Engineer: The target is a Saccharomycetales protein, the IMS import disulfide relay-system CHCH-CHCH-like Cx9C domain-containing protein, and the binder is a 124-residue nanobody.

Target: MDQTKPGFLDQFLLEDISRHCPHQFLSFHQCMTLPQPDPNQCFQQQVDLTKCIKTSVPSFAKIQNECFGKMQAYEACLKMNKSNTKSCSHELQNLRNCAFGTIDK

Starting design: DVQLVESGGGLVQAGGSLRLSCAASGFTFSNAIMYWGRQAPGKGREWVSGILIGSDVTAYASSVKGRFTISRDNAKNTLYLQMNNLKPEDTALYYCARTEYYFNFDPFPGPTHWGQGTQVTVSS

Modelled complex:
């Protein structure tokens, strides 16, 4: 297993999402792949997928449990930096490191 | 350097069948949502069919459901579209595409890569 490559966390989580929320993910994908100048056009599909991830994806639930503080820190940073989310890269990386440790077991 | 190379297009009579292939390289094929799109002359690009990573769940545009079947062979890095009962309105340039997804605690699409396409022409 090559856990050092970029994207391993993404792959693991996206496979788990595909397993537990397949119709929501495909609906979101179908919407996002149309040429869309309006990012809000897929808002409902995004909401439906996010709700399914939070309620039905076991790996996400585990990350929420084990990485709650880092998730709160990232969300708080985004709230304070709405026009410059890139300034939250440290908080995102801390959350991703915690999440990676969670799935590596 | 993502490469997607379509083949299998051609001229076919209405009611006929074609099987399109898309040879993929330059990325981890099993990690991407793969799909087919088409563009008829003078029209915008239309999503045709997609296949999900991990679960092989598929979806189809309503205009092709029941007639087209998407599949993939991860060992050969190849995406397929079996097209049956073809109609003149299916005439289009057909191209495969891939979109990688990222998960920053919401899924969002990364770059989309398109092939050059293969022409399908259905005569009445």
């Amino acid at each position: 297993m090559d856990q050092t490559k970029p994207g391993f966390l993404d792959q693991f989580l996206l496979e788990d999402i595909s397993r537990h929320c397949p119709h929501q993910f495909l609906s979101f994908h179908q919407c996002m792949t149309l040429p869309q100048p309006d990012p809000n056009q897929c808002f409902q599909q995004q909401v439906d997928l996010t709700k399914c991830i939070k309620t039905s994806v076991p790996s996400f639930a585990k990350i929420q449990n084990e990485c709650f503080g880092k998730m709160q820190a990232y969300e708080a940073c985004l709230k304070m930096n709405k026009s410059n989310t890139k300034s939250c890269s440290h908080e995102l990386q801390n959350l991703r490191n915690c999440a990676f440790g969670t799935i590596d077991k | 350097d993502v490469q997607l190379v379509e083949s299998g297009g051609g001229l076919v009579q209405a009611g006929g069948s074609l099987r399109l292939s898309c040879a993929a390289s330059g990325f981890t094929f099993s990690n991407a949502i793969m799909y087919w799109g088409r563009q008829a002359p003078g029209k915008g690009r239309e999503w045709v069919s997609g296949i999900l990573i991990g679960s092989d769940v598929t979806a189809y545009a309503s205009s092709v459901k029941g007639r087209f079947t998407i599949s993939r062979d991860n060992a050969k890095n190849t995406l397929y579209l079996q097209m049956n009962n073809l109609k003149p309105e299916d005439t289009a340039l057909y191209y495969c595409a891939r979109t990688e997804y990222y998960f920053n605690f919401d899924p969002f699409p990364g770059p989309t890569h398109w092939g050059q396409g293969t022409q399908v022409t259905v005569s009445s």

How does the binder sit?

Analyst: Its CDR3 loop lies against the target's helices, with Tyr101, Phe103 and Phe105 on largely hydrophobic surfaces. CDR1, CDR2 and framework Trp47 mainly cover the target from Gln11 to Thr33. Numbering is sequential along each chain, not by an antibody scheme. All structures and outcomes here are computed rather than measured, with each effect drawn from a comparison of predicted interfaces. Each mutant is compared with its parent, the best design so far.

Engineer: What happens with Phe103 to Arg and Phe105 to Leu in the binder?

Analyst: Phe103 touches target Leu13, Ile17, Ile53 and Phe60, while Phe105 meets Met71, Leu95 and Ala99. The mutant scores below the parent and has no reliable pose. Burying arginine's charge among hydrocarbons is probably costly, though the leucine may contribute.

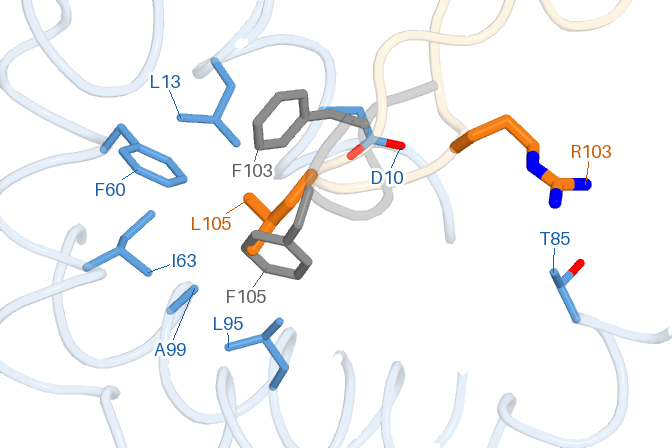
Phe103 to Arg and Phe105 to Leu, with old side chains gray, new ones orange and target residues, including Leu13, Phe60 and Leu95, blue. These views use one predicted model apiece and draw its polar contacts as dashes; the text goes by what most predictions agree on, which may be fewer bonds.

Engineer: And Ala59 to Ile with Tyr101 to Asn?

Analyst: Ala59, in CDR2, touches target Leu26. Tyr101 rests against target Leu14, Phe25, Phe28 and His29, hydrogen bonding to the histidine. Predicted affinity falls. The binder's placement is uncertain, but asparagine seems too small and polar to stand in for the ring.

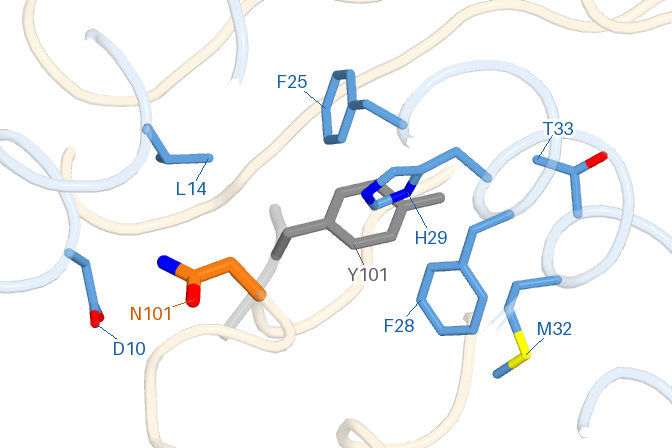
Tyr101 to Asn beside target Leu14, Phe25, Phe28 and His29.

Engineer: What about Ser30 to Gly and Asn104 to Asp?

Analyst: Ser30, in CDR1, has no consistent contact, and Asn104, in CDR3, touches target Leu92. Predicted affinity rises, and this becomes the parent. Asp104 keeps Leu92 and adds a salt bridge to target Arg96. Gly30 finds no steady partner, and binder Asn31 leaves target Gln11. Adding a complementary charge with little change in shape is the likely benefit, although neither replacement appears alone.

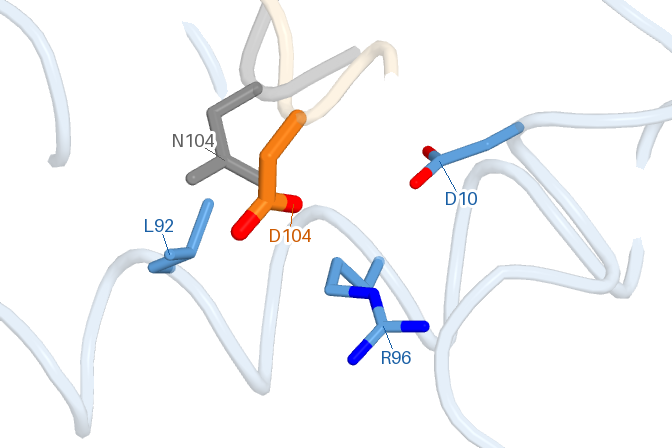
Asn104 to Asp with target Asp10, Leu92 and Arg96.

Engineer: How do Tyr101 to His and Phe105 to Leu fare?

Analyst: In this parent, Tyr101 contacts target Phe25, Phe28 and His29, keeping its hydrogen bond, and Phe105 contacts Leu9, Phe60, Leu92 and Leu95. The mutant scores far below it. No dependable pose emerges, but both new side chains are smaller and may leave hydrophobic surface uncovered.

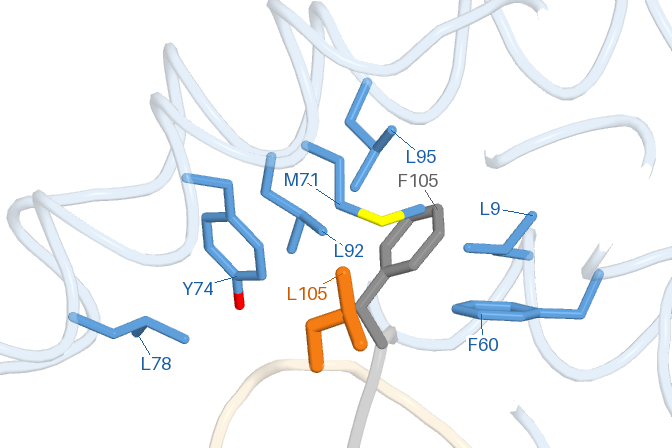
Phe105 to Leu among target Leu9, Phe60, Leu92 and Leu95.

Engineer: And Ile33 to His with Phe103 to Tyr?

Analyst: Ile33, in CDR1, lies on target Phe25, Leu26 and His29. Phe103 touches target Asp10, Leu13, Leu14, Ile17, Ile53 and Phe60, and its backbone hydrogen bonds to Asp10. The pair is expected to hurt greatly. The pose is unresolved, though both replacements bring polar groups to greasy surroundings, where they might shed water without finding partners.

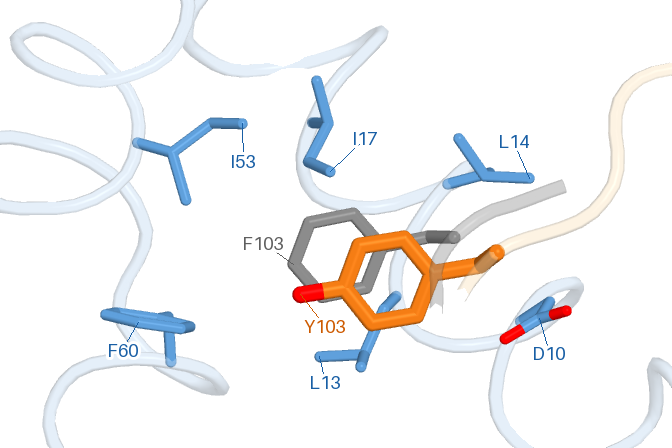
Phe103 to Tyr, laid onto the parent's pose, near target Leu13, Ile17 and Phe60.

Engineer: What of Phe103 to Asn and Phe105 to Pro?

Analyst: The rings occupy those same target patches, around Ile17 and Leu95 respectively. Predicted affinity is lower, with no trustworthy placement. Losing both aromatic surfaces is a plausible cause, and proline may also bend the loop.

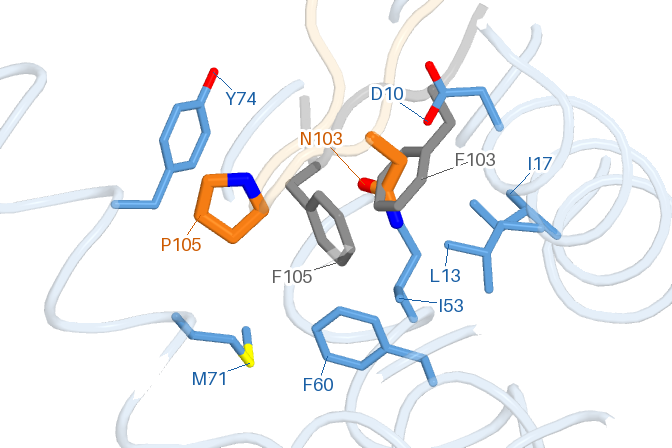
Phe103 to Asn and Phe105 to Pro near target Ile17, Phe60 and Met71.

Engineer: How about Ala32 to Ile and Val57 to Ala?

Analyst: Ala32, in CDR1, makes no lasting contact, while Val57, in CDR2, touches target Pro22, His23 and Leu26. This mutant scores above the parent and replaces it. Ile32 has no steady contact here, and Ala57 keeps only Pro22. Binder Glu100 and Tyr102 gain contacts near the target's N-terminus, while Phe103 stops packing against target Asp10. The contacts at the replaced positions don't explain the gain.

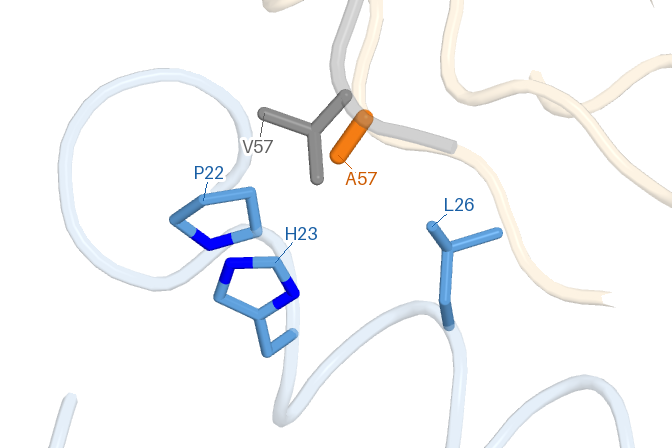
Val57 to Ala beside target Pro22, His23 and Leu26.

Engineer: What do Tyr101 to Asn and Phe103 to Leu do?

Analyst: Tyr101 spans target Leu14, Phe25, Phe28 and His29, and Phe103 sits among Leu13, Leu14, Ile17, Ile53 and Phe60. Predicted affinity falls sharply, and the binder cannot be placed with confidence. Leucine stays hydrophobic, but shrinking both residues probably sacrifices too much packing.

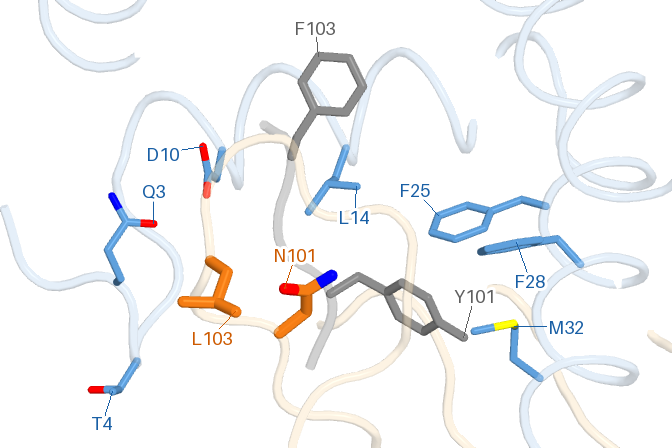
Tyr101 to Asn and Phe103 to Leu, laid onto the parent's pose, near target Leu14, Phe25 and Phe28.

Engineer: And Gly30 to Asn with Gly54 to Val?

Analyst: Neither glycine holds a steady contact. The pair is expected to help, and both replacements carry forward. Val54, in CDR2, now leans on target Glu15 and Arg19, while Asn30 only grazes Gln11. Binder Phe105 gains target Arg96, and Tyr102 loses its contacts with target Gln3, Thr4 and Lys5. Valine may be using the hydrocarbon stems of its charged neighbours, though its share isn't isolated.

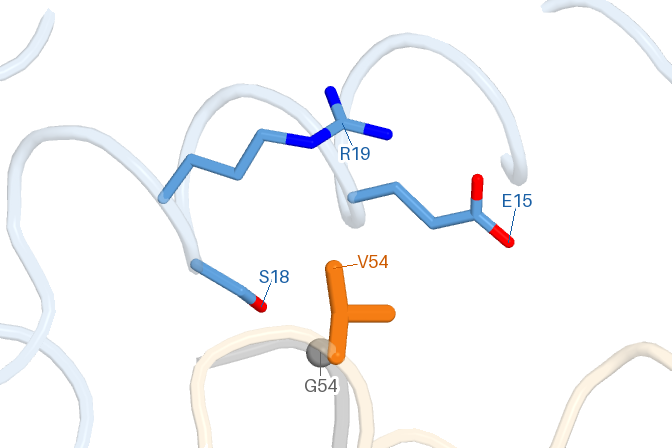
Gly54 to Val beside target Glu15, Ser18 and Arg19.

Engineer: What about Ile32 to Met and Gly50 to Lys?

Analyst: In the new parent, Ile32 reaches target Leu14 and Phe25, and Gly50, in CDR2, brushes Leu26. Predicted affinity is much lower. Without a reliable pose, I can only suggest that lysine crowds the glycine's space or that flexible methionine fits less snugly.

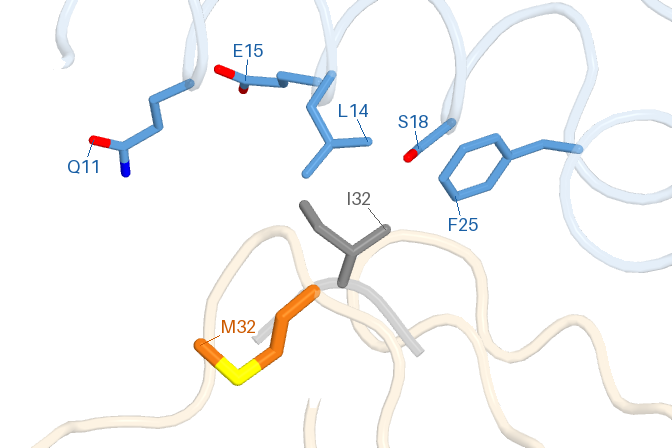
Ile32 to Met near target Leu14, Ser18 and Phe25.

Engineer: How do Leu52 to Ile and Pro109 to Thr compare with the parent?

Analyst: Leu52, in CDR2, covers target Ser18, Pro22, Phe25 and Leu26, and Pro109, in CDR3, touches Met32. Predicted affinity falls steeply. Both new residues keep those partners, so the local contacts explain little. Elsewhere, binder Phe103 gains target Ile53 but loses a backbone hydrogen bond to Arg96, Phe105 leaves Leu92, and Ala57 leaves Pro22. Altered branching or a looser loop might disturb the fit.

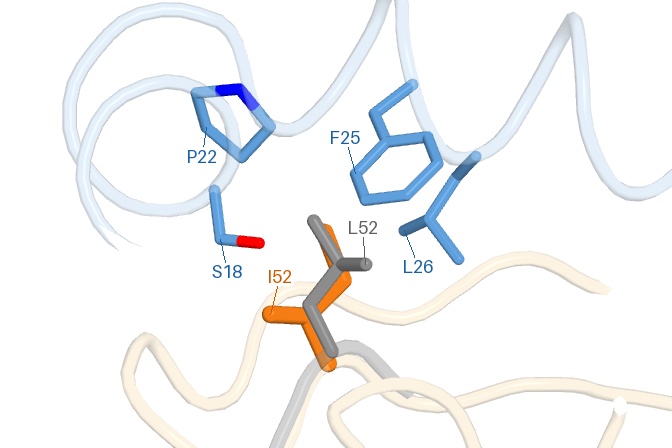
Leu52 to Ile against target Ser18, Pro22, Phe25 and Leu26.

Engineer: What happens with Ser55 to Leu and Pro107 to Phe?

Analyst: Ser55, in CDR2, hydrogen bonds to the backbone of target Ser18, and Pro107, in CDR3, rests on Leu49 and Ile53. These replacements are expected to hurt substantially. Leu55 trades the hydrogen bond for contact with target Arg19, while Phe107 reaches Leu14, Ile17, Phe25, Phe28 and Leu49. Binder Phe103 loses Leu14 and its bond to Arg96, so the added ring may displace existing packing.

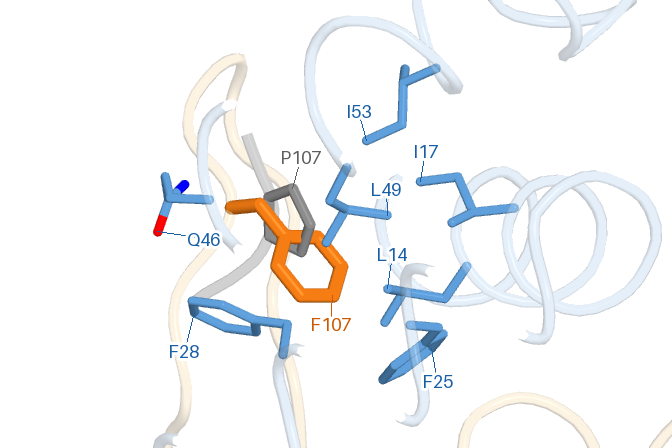
Pro107 to Phe among target Leu14, Phe25, Phe28 and Leu49.

Engineer: What of Ile32 to Val with Gly50 to His?

Analyst: Ile32 lies on target Leu14 and Phe25, and Gly50 skims target Leu26. Predicted affinity is far lower, and there is no clear pose. Histidine, like lysine, may be too bulky for position 50, but both mutants also give up Ile32, and the shorter valine may not reach isoleucine's partners.

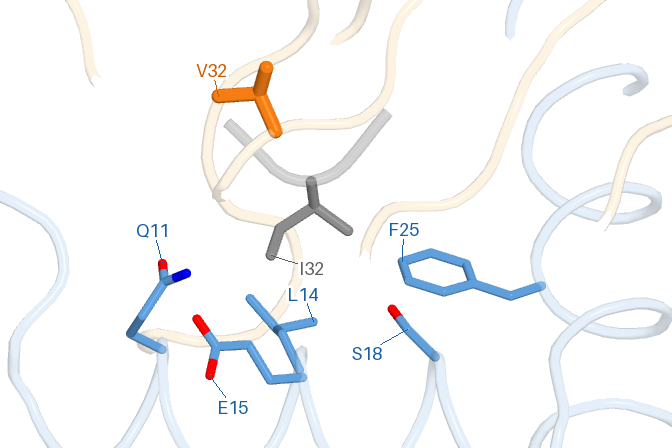
Ile32 to Val, laid onto the parent's pose, near target Leu14 and Phe25.

Engineer: And Leu52 to Ile with Tyr102 to Asp?

Analyst: Leu52 covers the target patch around Pro22 and Phe25, and Tyr102, in CDR3, touches target Pro6. The mutant scores below the parent. Ile52 again keeps its partners, while Asp102 sits near target Asp10. Repulsion between those acids is plausible, although isoleucine may carry its own cost.

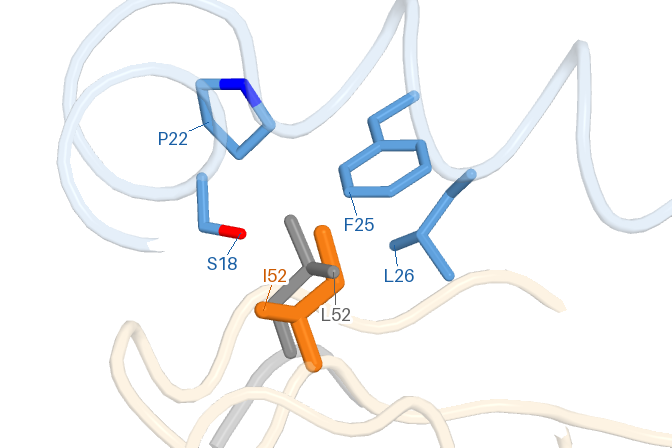
Leu52 to Ile with target Ser18, Pro22, Phe25 and Leu26.

Engineer: What about Tyr101 to Arg and Phe103 to Asp?

Analyst: Tyr101 holds target Leu14, Phe25, Phe28 and His29, and Phe103 contacts Asp10, Leu13, Leu14, Ile17 and Phe60. Predicted affinity falls a long way. The binder shifts, leaving Arg101 just brushing target Leu14 and Asp103 hardly reaching Asp10. Binder Asp106 also loses its hydrogen bond to target Thr50. Charged side chains appear poorly suited to these hydrophobic sites.

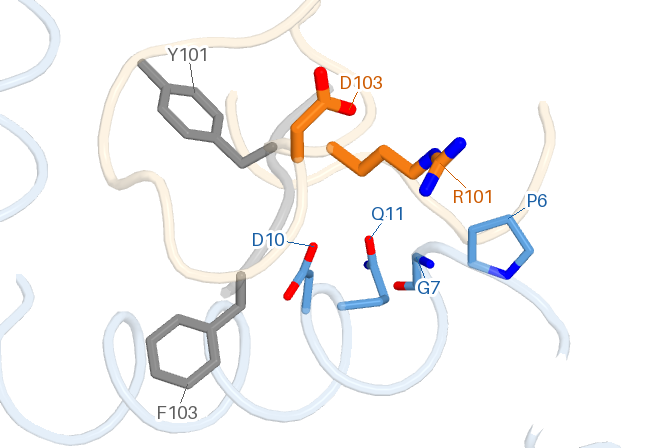
Tyr101 to Arg and Phe103 to Asp, with the parent laid onto the new pose, near target Pro6, Asp10 and Gln11.

Engineer: How do Ala59 to Phe and Pro107 to Tyr fare?

Analyst: Ala59 touches target Leu26, and Pro107 touches Leu49 and Ile53. The mutant scores far below the parent. Phe59 still meets only Leu26, and Tyr107 contacts target Phe25, Phe28 and Leu49. Binder Trp47, Val54 and Ala57 each lose contact with a partner, suggesting that the added bulk unseats other parts of the interface.

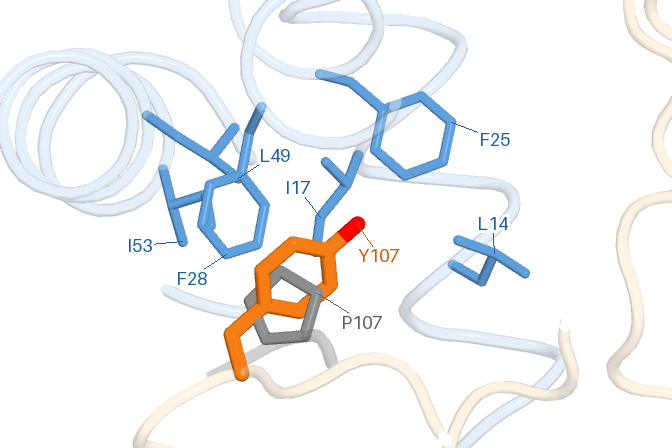
Pro107 to Tyr among target Phe25, Phe28, Leu49 and Ile53.

Engineer: And Phe103 to His with Pro109 to Phe?

Analyst: Phe103 fills the target patch around Leu13, Ile17 and Phe60, and Pro109 lies on Met32. The pair is expected to hurt badly. His103 has no stable contact. Phe109 moves onto target Phe28 and His29, while binder Tyr101 loses Phe28 and its hydrogen bond to His29. Histidine may be too polar for position 103, and the new phenylalanine may compete with Tyr101.

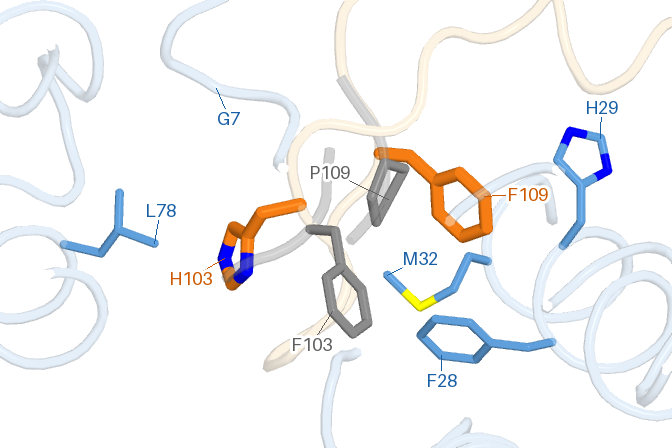
Phe103 to His and Pro109 to Phe, with the parent laid onto the new pose, near target Phe28, His29 and Met32.

Engineer: What do Phe103 to Tyr and Phe105 to Ile do?

Analyst: Phe103 sits in that same patch, and Phe105 lies against target Leu92, Leu95, Arg96 and Ala99. Predicted affinity is lower. Tyr103 keeps most partners but loses Leu14 and the backbone bond to Arg96, and Ile105 touches only target Leu78. Binder Asp104 swaps Leu92 and its salt bridge for target Tyr74. A poorer fit along the Arg96 helix is the likely cost.

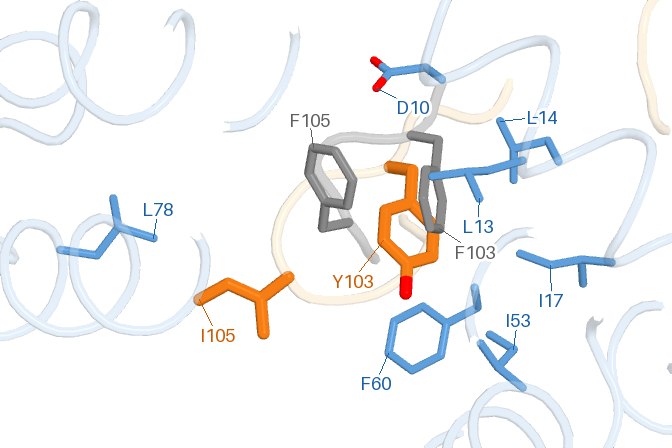
Phe103 to Tyr and Phe105 to Ile near target Leu13, Ile17, Phe60 and Leu78.

Engineer: Which design is best overall?

Analyst: The one carrying Ser30 to Asn, Ala32 to Ile, Gly54 to Val, Val57 to Ala and Asn104 to Asp. Its predicted affinity is far higher than the starting design's, with moderate confidence in the modelled interface.

Final design: DVQLVESGGGLVQAGGSLRLSCAASGFTFNNIIMYWGRQAPGKGREWVSGILIVSDATAYASSVKGRFTISRDNAKNTLYLQMNNLKPEDTALYYCARTEYYFDFDPFPGPTHWGQGTQVTVSS

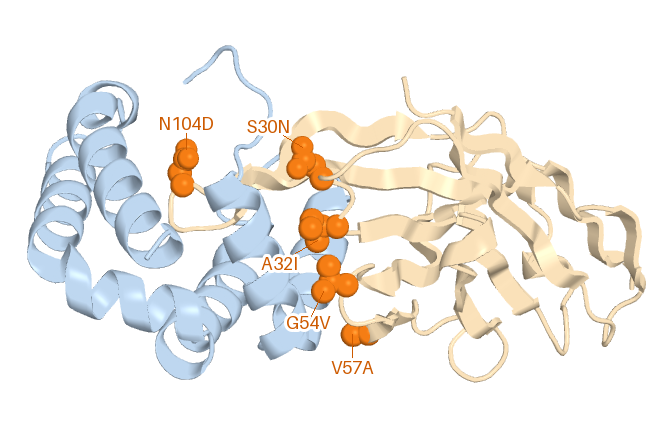
The whole final complex, with the target pale blue, the binder pale orange and side chains that differ from the start as orange spheres.

Engineer: So what does this target want from a binder?

Analyst: The predictions favor an aromatic CDR3, with Tyr101 against target Phe25, Phe28 and His29, Phe103 among Leu13, Ile17 and Phe60, and Phe105 along Leu92 and Leu95. Around that core, they favor an acid at binder position 104 facing target Arg96, and retain hydrogen bonds from binder Asp106 to target Thr50 and from binder Ser55 to the target's Ser18 backbone. Modest hydrophobic side chains, the binder's Ile32, Ile33, Leu52 and Val54, cover the neighbouring surface.

Because the replacements come in pairs, advice on single positions is an inference. The predictions argue against shrinking the core rings or making them more polar, adding bulk at binder position 50, replacing Pro107 or Pro109, and putting an acid at 102 beside target Asp10. They favor leaving the aromatic core intact and adding contacts at its edges.